# Designing a nanobody against a metal-binding protein

The target is a metal-binding protein from Pseudomonadota.

Target sequence: MSRQWTLLGADGQPFLSDRPGSLGGHRRSHIYGRLDCPVALRLIAKGHDLRRNRVFFLDEVSACAAGYRPCARCLPEAYKRWKADLGDMD

Starting nanobody, numbered sequentially along its chain: QVQLQESGGGLVQAGGSLRLSCAASGNTSGIINIGWYRQAPGKERELVASIVLKSKTVYADSVKGRFTISRDNAKNTVYLQMNSLKPEDTAVYYCAARVPKGKFDDGGPYDVDMYWGQGTQVTVSS

Modelled complex:
């Protein structure tokens, strides 16, 4: 059996993927970030809500389509661009 | 509040084409994505295609190469060009948009509202 991972798709629903996720997210706050984010890893180690509610995305486009935004701390350039794109929609 | 109005559905033979339109009105600033979902009888609603923020696009695997989503910003209208239609594309097609709730600040939790159109029926006969 080929290994598969459960990720969230662009519609915010789970699907089986042949590849692991490249980004982690928090389903309650709708924020996504790097898998190795030190803040996220520390919260997970403490048994915080992020551990139980962690989700994974293939890429940024999928995460954004699902209604998540980049973490301002571990993805600061992506967050700045996201915020600018949102403002330009005026 | 965002209002979404779909049009362009109908009956078409397999292999044919249709173009759906979704006109957005009301408080359209801050739409973070807008696109199309569909729901066939007895199935769950699924994403078909979406435009994220300004120009990034996503498609369901089942429609890639056949459907094209596009946007006319001057008209606040999103289109779904559906080519090479198959009977399995038969569904009610819904326009949907995601908009952040209120103002957000750096690093905090953020929620979105989801706005839906009324749906337009697409029926593809064999």
């Amino acid at each position: 059996m080929s290994r598969q991972w459960t990720l969230l798709g662009a519609d915010g629903q789970p699907f089986l993927s042949d590849r692991p996720g490249s980004l982690g997210g928090h389903r309650r706050s709708h924020i996504y970030g790097r898998l190795d984010c030190p803040v996220a890893l520390r919260l997970i180690a403490k048994g915080h809500d992020l551990r139980r509610n962690r989700v994974f995305f293939l890429d940024e486009v999928s995460a954004c389509a699902a209604g998540y935004r980049p973490c301002a701390r571990c993805l600061p350039e992506a967050y700045k661009r996201w915020k600018a794109d949102l403002g330009d929609m005026d | 509040q965002v209002q979404l109005q779909e049009s362009g559905g109908g009956l078409v033979q397999a292999g044919g084409s249709l173009r759906l339109s979704c006109a957005a009105s009301g408080n359209t600033s801050g739409i973070i994505n807008i696109g199309w979902y569909r729901q066939a009888p007895g199935k769950e609603r699924e994403l078909v295609a979406s435009i994220v923020l300004k120009s990034k696009t996503v498609y369901a695997d089942s429609v890639k190469g056949r459907f094209t989503i596009s946007r006319d910003n001057a008209k606040n209208t999103v289109y779904l060009q559906m080519n090479s239609l198959k009977p399995e594309d038969t569904a009610v097609y819904y326009c949907a948009a995601r908009v952040p709730k209120g103002k957000f600040d750096d690093g905090g939790p953020y929620d979105v509202d989801m706005y839906w159109g009324q749906g337009t029926q697409v029926t593809v006969s064999s």

Every structure and outcome here is a computational prediction, with no laboratory measurement behind it.

## 1. Y110H

With Y110H, the binder is predicted to end up binding far worse. Y110, in CDR3, lies against target H30, Y68, R69 and W82, while its backbone hydrogen-bonds to target S29 and H30. The variant has no reliable modelled pose. Histidine's smaller, more polar ring probably suits this largely aromatic site poorly.

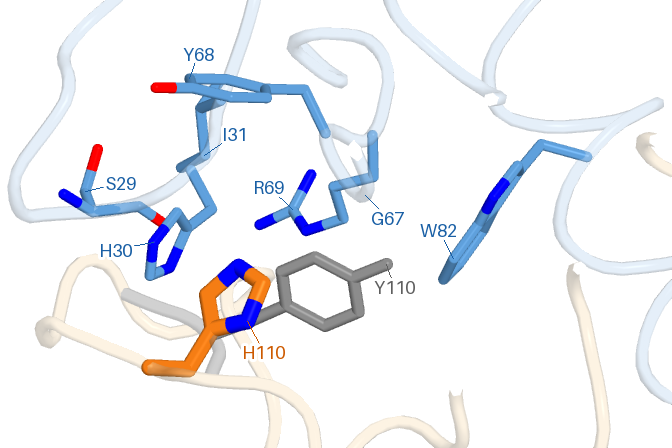
Y110H on the earlier design's pose near target H30, Y68, R69 and W82, with the old side chain gray, the new one orange and target residues blue. Dashes in these pictures mark polar contacts in a single prediction; some don't hold up in repeat predictions, and the text doesn't count them.

## 2. T57V and F104V

Introduced together, T57V and F104V are a neutral change for predicted binding. In CDR2, T57 only grazes target V61, and valine makes no steady contact. In CDR3, V104 still reaches target W82 and L86, as phenylalanine does, which suggests that an aromatic ring is optional here. Small contacts shift elsewhere, and the starting sequence remains the working design.

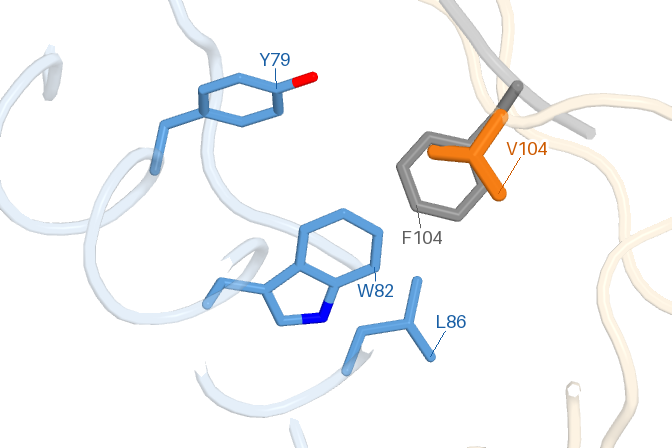
F104V beside target Y79, W82 and L86.

## 3. N33I

Once N33I is made, the binder is expected to grip the target more loosely than the working design does. N33, in CDR1, hydrogen-bonds to the backbone of target helix residues C64 and A65. With isoleucine, no dependable pose emerges. A branched, nonpolar side chain is plausibly a poor neighbor for these polar backbone groups.

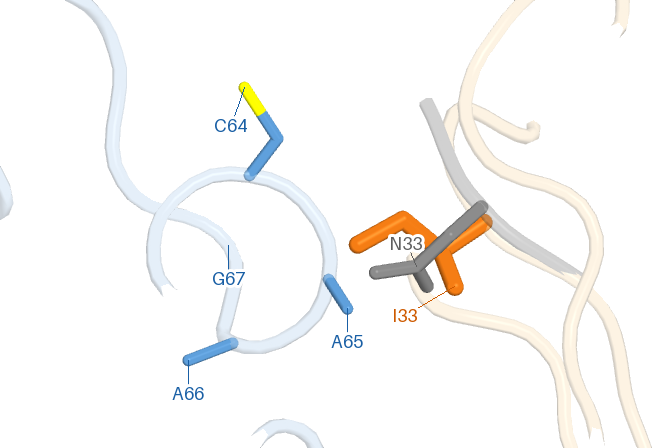
N33I beside target C64, A65, A66 and G67.

## 4. K54I, F104Q, G108D and Y110F

With K54I, F104Q, G108D and Y110F, modelled binding ends up far worse. The mutations disturb CDR2's salt bridge from K54 to target D88 and three CDR3 contacts: F104 with target W82 and L86, G108's backbone with target R69, and Y110 with the aromatic site. The variant cannot be placed with confidence, and no single mutation can be blamed.

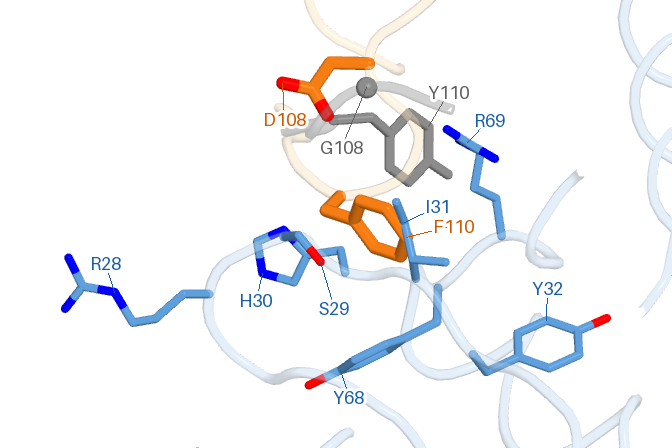
Y110F and G108D on the earlier design's pose, near target S29, H30, Y68 and R69.

## 5. G30L and G108D

The pair G30L and G108D is a large predicted setback, again leaving the pose uncertain. G30, in CDR1, only brushes target L86, whereas G108 makes a backbone hydrogen bond to target R69. Glycine allows backbone shapes that other residues resist, so either replacement could distort a loop. G108D is a suspect in both this variant and the last, but is never tested alone.

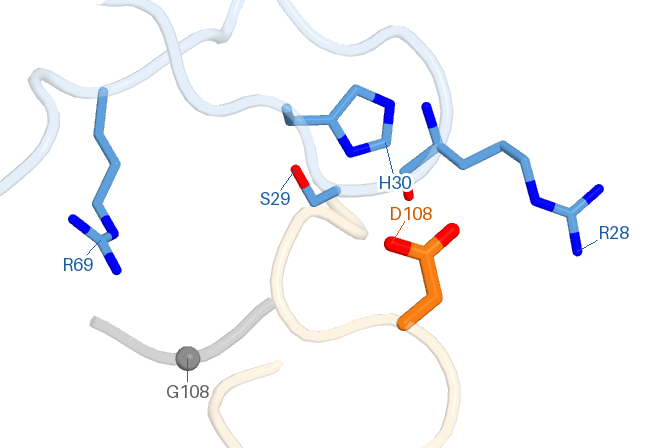
G108D on the earlier design's pose, near target R28, S29, H30 and R69.

## 6. I31Y

Once I31Y is made, the binder is predicted to hold the target more tightly. This CDR1 position is peripheral: isoleucine grazes target M89, and tyrosine grazes both L86 and M89. The binder's L53 also gains contact with target L86. The larger ring may help cover this nonpolar helix face, although such light contacts explain little. I31Y enters the working design.

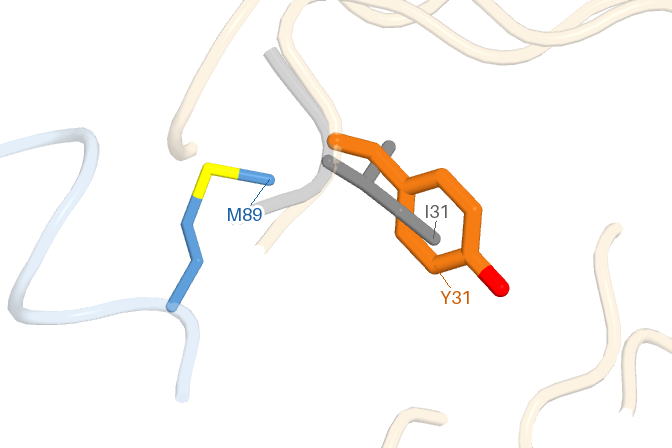
I31Y beside target M89.

## 7. G30D and Y31V

With G30D and Y31V, the binder ends up with far worse predicted binding and no trustworthy pose. Both CDR1 positions previously sit lightly against target L86, with Y31 also reaching M89. Aspartate brings negative charge toward an acidic stretch of the target, while valine removes the newly added ring. Either could be responsible.

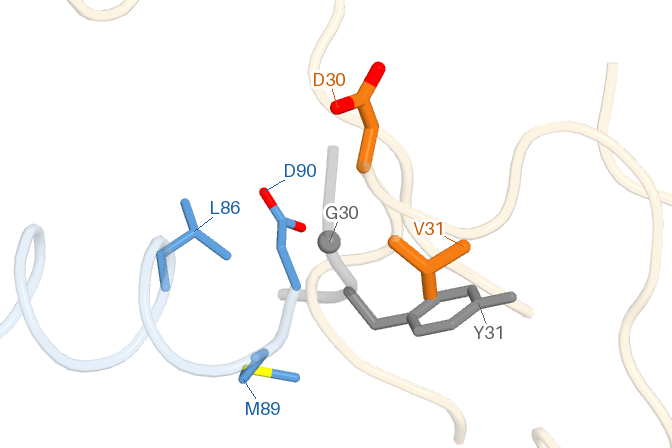
G30D and Y31V on the earlier design's pose, near target L86, M89 and D90.

## 8. S29R and K56S

Introduced together, S29R and K56S improve predicted binding. In CDR1, S29 skims target L86, whereas arginine just reaches target M89 and D90. Its positive charge may suit this acidic end of the target, though no salt bridge appears. In CDR2, the shorter S56 sits more fully against target V61 than lysine does. The binder's I32 also gains contact with target C64 and L86, and its Y110 with target G67. Both mutations are kept, their separate effects unknown.

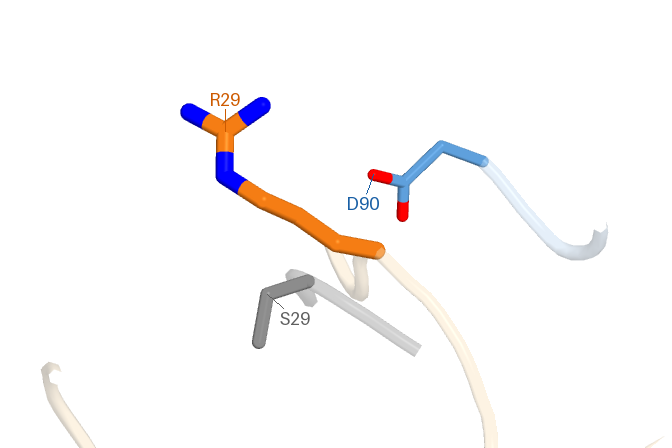
S29R beside target D90.

## 9. Y110F and V112T

Once Y110F and V112T are made in CDR3, the modelled grip tightens. F110 preserves the backbone hydrogen bonds to target S29 and H30 and still rests against target G67, Y68, R69 and W82, so the tyrosine hydroxyl appears dispensable. Position 112 only skims target G67 either way. Nearby, the binder's D111 regains a hydrogen bond to target H30, and its R98 meets target G67. The pair joins the working design and shares the credit.

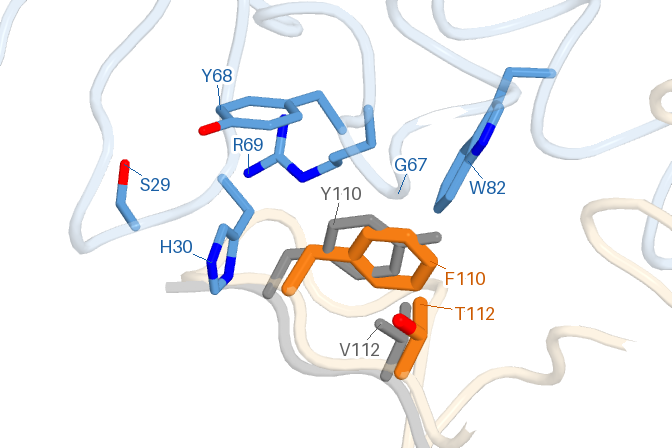
Y110F and V112T near target S29, H30, G67, Y68, R69 and W82.

## 10. L53S, F104L, D106T and D111N

With L53S, F104L, D106T and D111N, the binder is expected to bind worse. In CDR2, L53 nestles among target C64, W82, D85 and L86, but serine only grazes C64 and D85. The CDR3 changes look milder: L104 retains target W82 and L86 and adds G87, position 106 still lacks a steady partner, and N111 keeps the hydrogen bond to target H30. Lost hydrophobic packing at 53 is the likeliest cause, though it is not isolated.

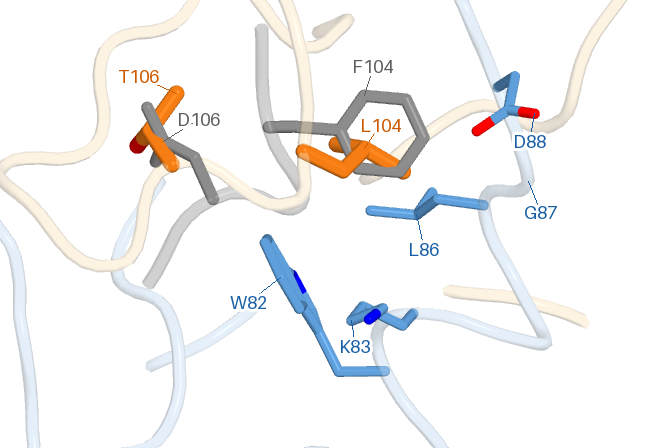
F104L and D106T near target W82, K83, L86, G87 and D88.

## 11. R29I and N33D

In CDR1, R29I with N33D is a large setback for predicted binding, and no reliable pose remains. R29I removes a positive charge near target D90. N33D replaces an amide that hydrogen-bonds to the backbone of target A65 with a carboxylate, which cannot donate such a bond and may be repelled by carbonyl oxygens. The two effects cannot be separated.

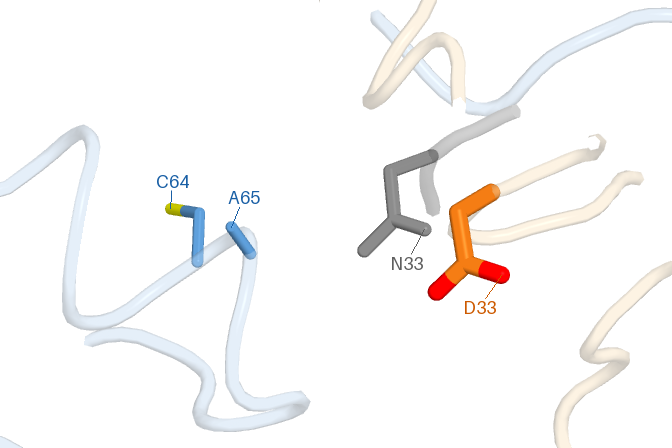
N33D beside target C64 and A65.

## 12. K54M

Once K54M is made, the predicted grip loosens. Methionine preserves this CDR2 position's contact with target D85 but cannot form lysine's salt bridge to target D88. New CDR3 contacts with target Y79 and K83 do not compensate, and the binder's F110 loses target Y68. Because the two side chains are similar in size, the result suggests that the charge matters.

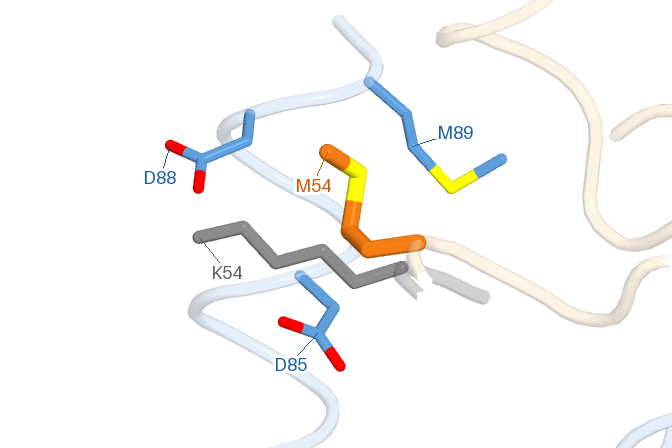
K54M beside target D85, D88 and M89.

## 13. Y31M and V52L

With Y31M and V52L, computed binding ends up worse. M31 brushes target M89 but loses L86. In CDR2, V52 fits against target V61, C64 and A65, while leucine retains only A65. The binder's L53 and S56 lose contacts too, despite gains in CDR3. The longer leucine may push CDR2 off the helix, although losing the ring at 31 could also contribute.

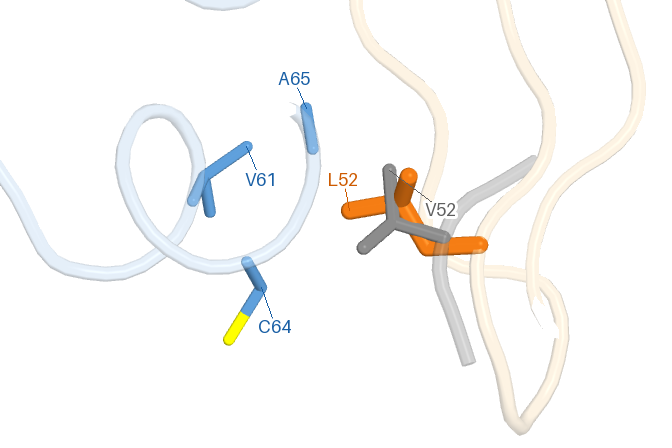
V52L beside target V61, C64 and A65.

## 14. G107D

Introduced into CDR3, G107D is predicted to be neutral. Glycine's backbone hydrogen bond to target R69 gives way to a salt bridge between aspartate and target R73. The binder's D106 now hydrogen-bonds to target R69 and Y79. The loop seems to trade one set of polar contacts for another, and G107 is retained.

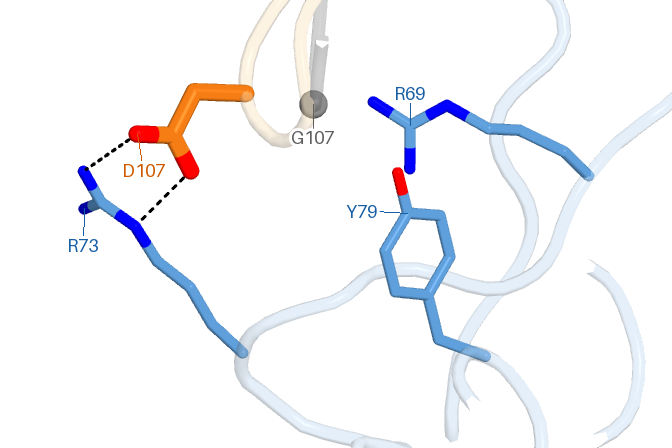
G107D near target R69, R73 and Y79.

## 15. P109Q

Once P109Q is made, the expected grip is about as tight as before. Proline and glutamine both rest against target loop residue S29, so this CDR3 contact apparently does not need proline's rigid ring. The working design keeps P109.

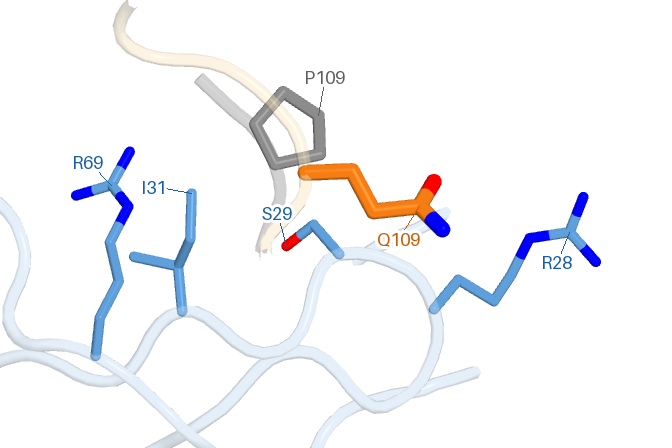
P109Q near target R28, S29, I31 and R69.

## 16. I32V, N33S, F104Y and D111E

With I32V, N33S, F104Y and D111E, the binder is predicted to bind better. Y104 keeps the contacts with target W82 and L86 and adds a hydrogen bond to target D90. The other positions loosen: V32 has only slight contact with target L86 and C64, S33 gives up the hydrogen bond to target A65, and E111 gives up the one to target H30. Those two bonds are evidently not essential. The new tyrosine hydroxyl is a plausible source of the gain, but it is not tested alone. All four mutations are kept.

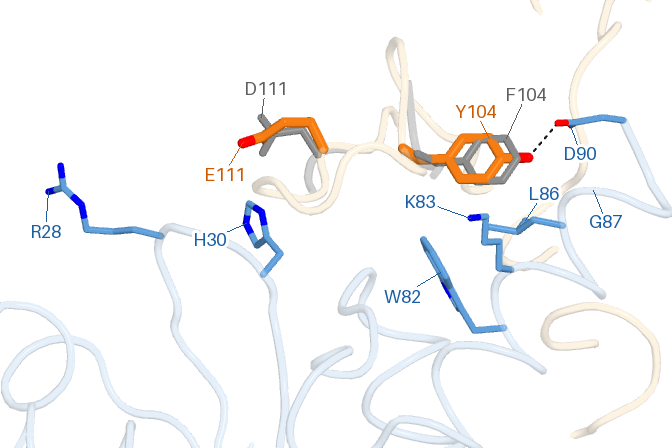
F104Y and D111E near target R28, H30, W82, L86 and D90.

## The resulting design

Variant 16 is the best overall, with a confidently modelled interface and far better predicted binding than the start. It carries S29R, I31Y, I32V, N33S, K56S, F104Y, Y110F, D111E and V112T.

Final sequence: QVQLQESGGGLVQAGGSLRLSCAASGNTRGYVSIGWYRQAPGKERELVASIVLKSSTVYADSVKGRFTISRDNAKNTVYLQMNSLKPEDTAVYYCAARVPKGKYDDGGPFETDMYWGQGTQVTVSS

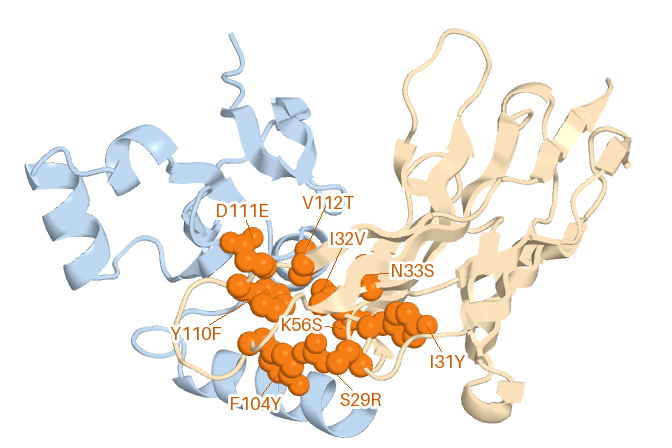
The final complex, with the target pale blue, the binder pale orange and side chains that differ from the start shown as orange spheres.

## What this target wants from a binder

The predictions favor nonpolar cover for the target's two helical patches. Binder V52 fits against target V61, C64 and A65, while L53 and a residue with a hydrophobic surface at 104 cover target W82 and L86. Tyrosine at 104 can also reach target D90. At 110, they favor phenylalanine or tyrosine against target Y68, R69 and W82, with the backbone bonded to target S29 and H30.

Around this core, they favor a positive charge at 54 to pair with target D88, tyrosine at 31, and a small, uncharged polar residue at 33. R29 and S56 help as a pair, while 107 and 109 tolerate the changes tried.

The clearest mutations to avoid are Y110H, N33I and K54M. Replacing G30 or G108, shrinking L53, enlarging V52 and placing aspartate at 33 also look unfavorable, though that evidence comes only from combined mutations.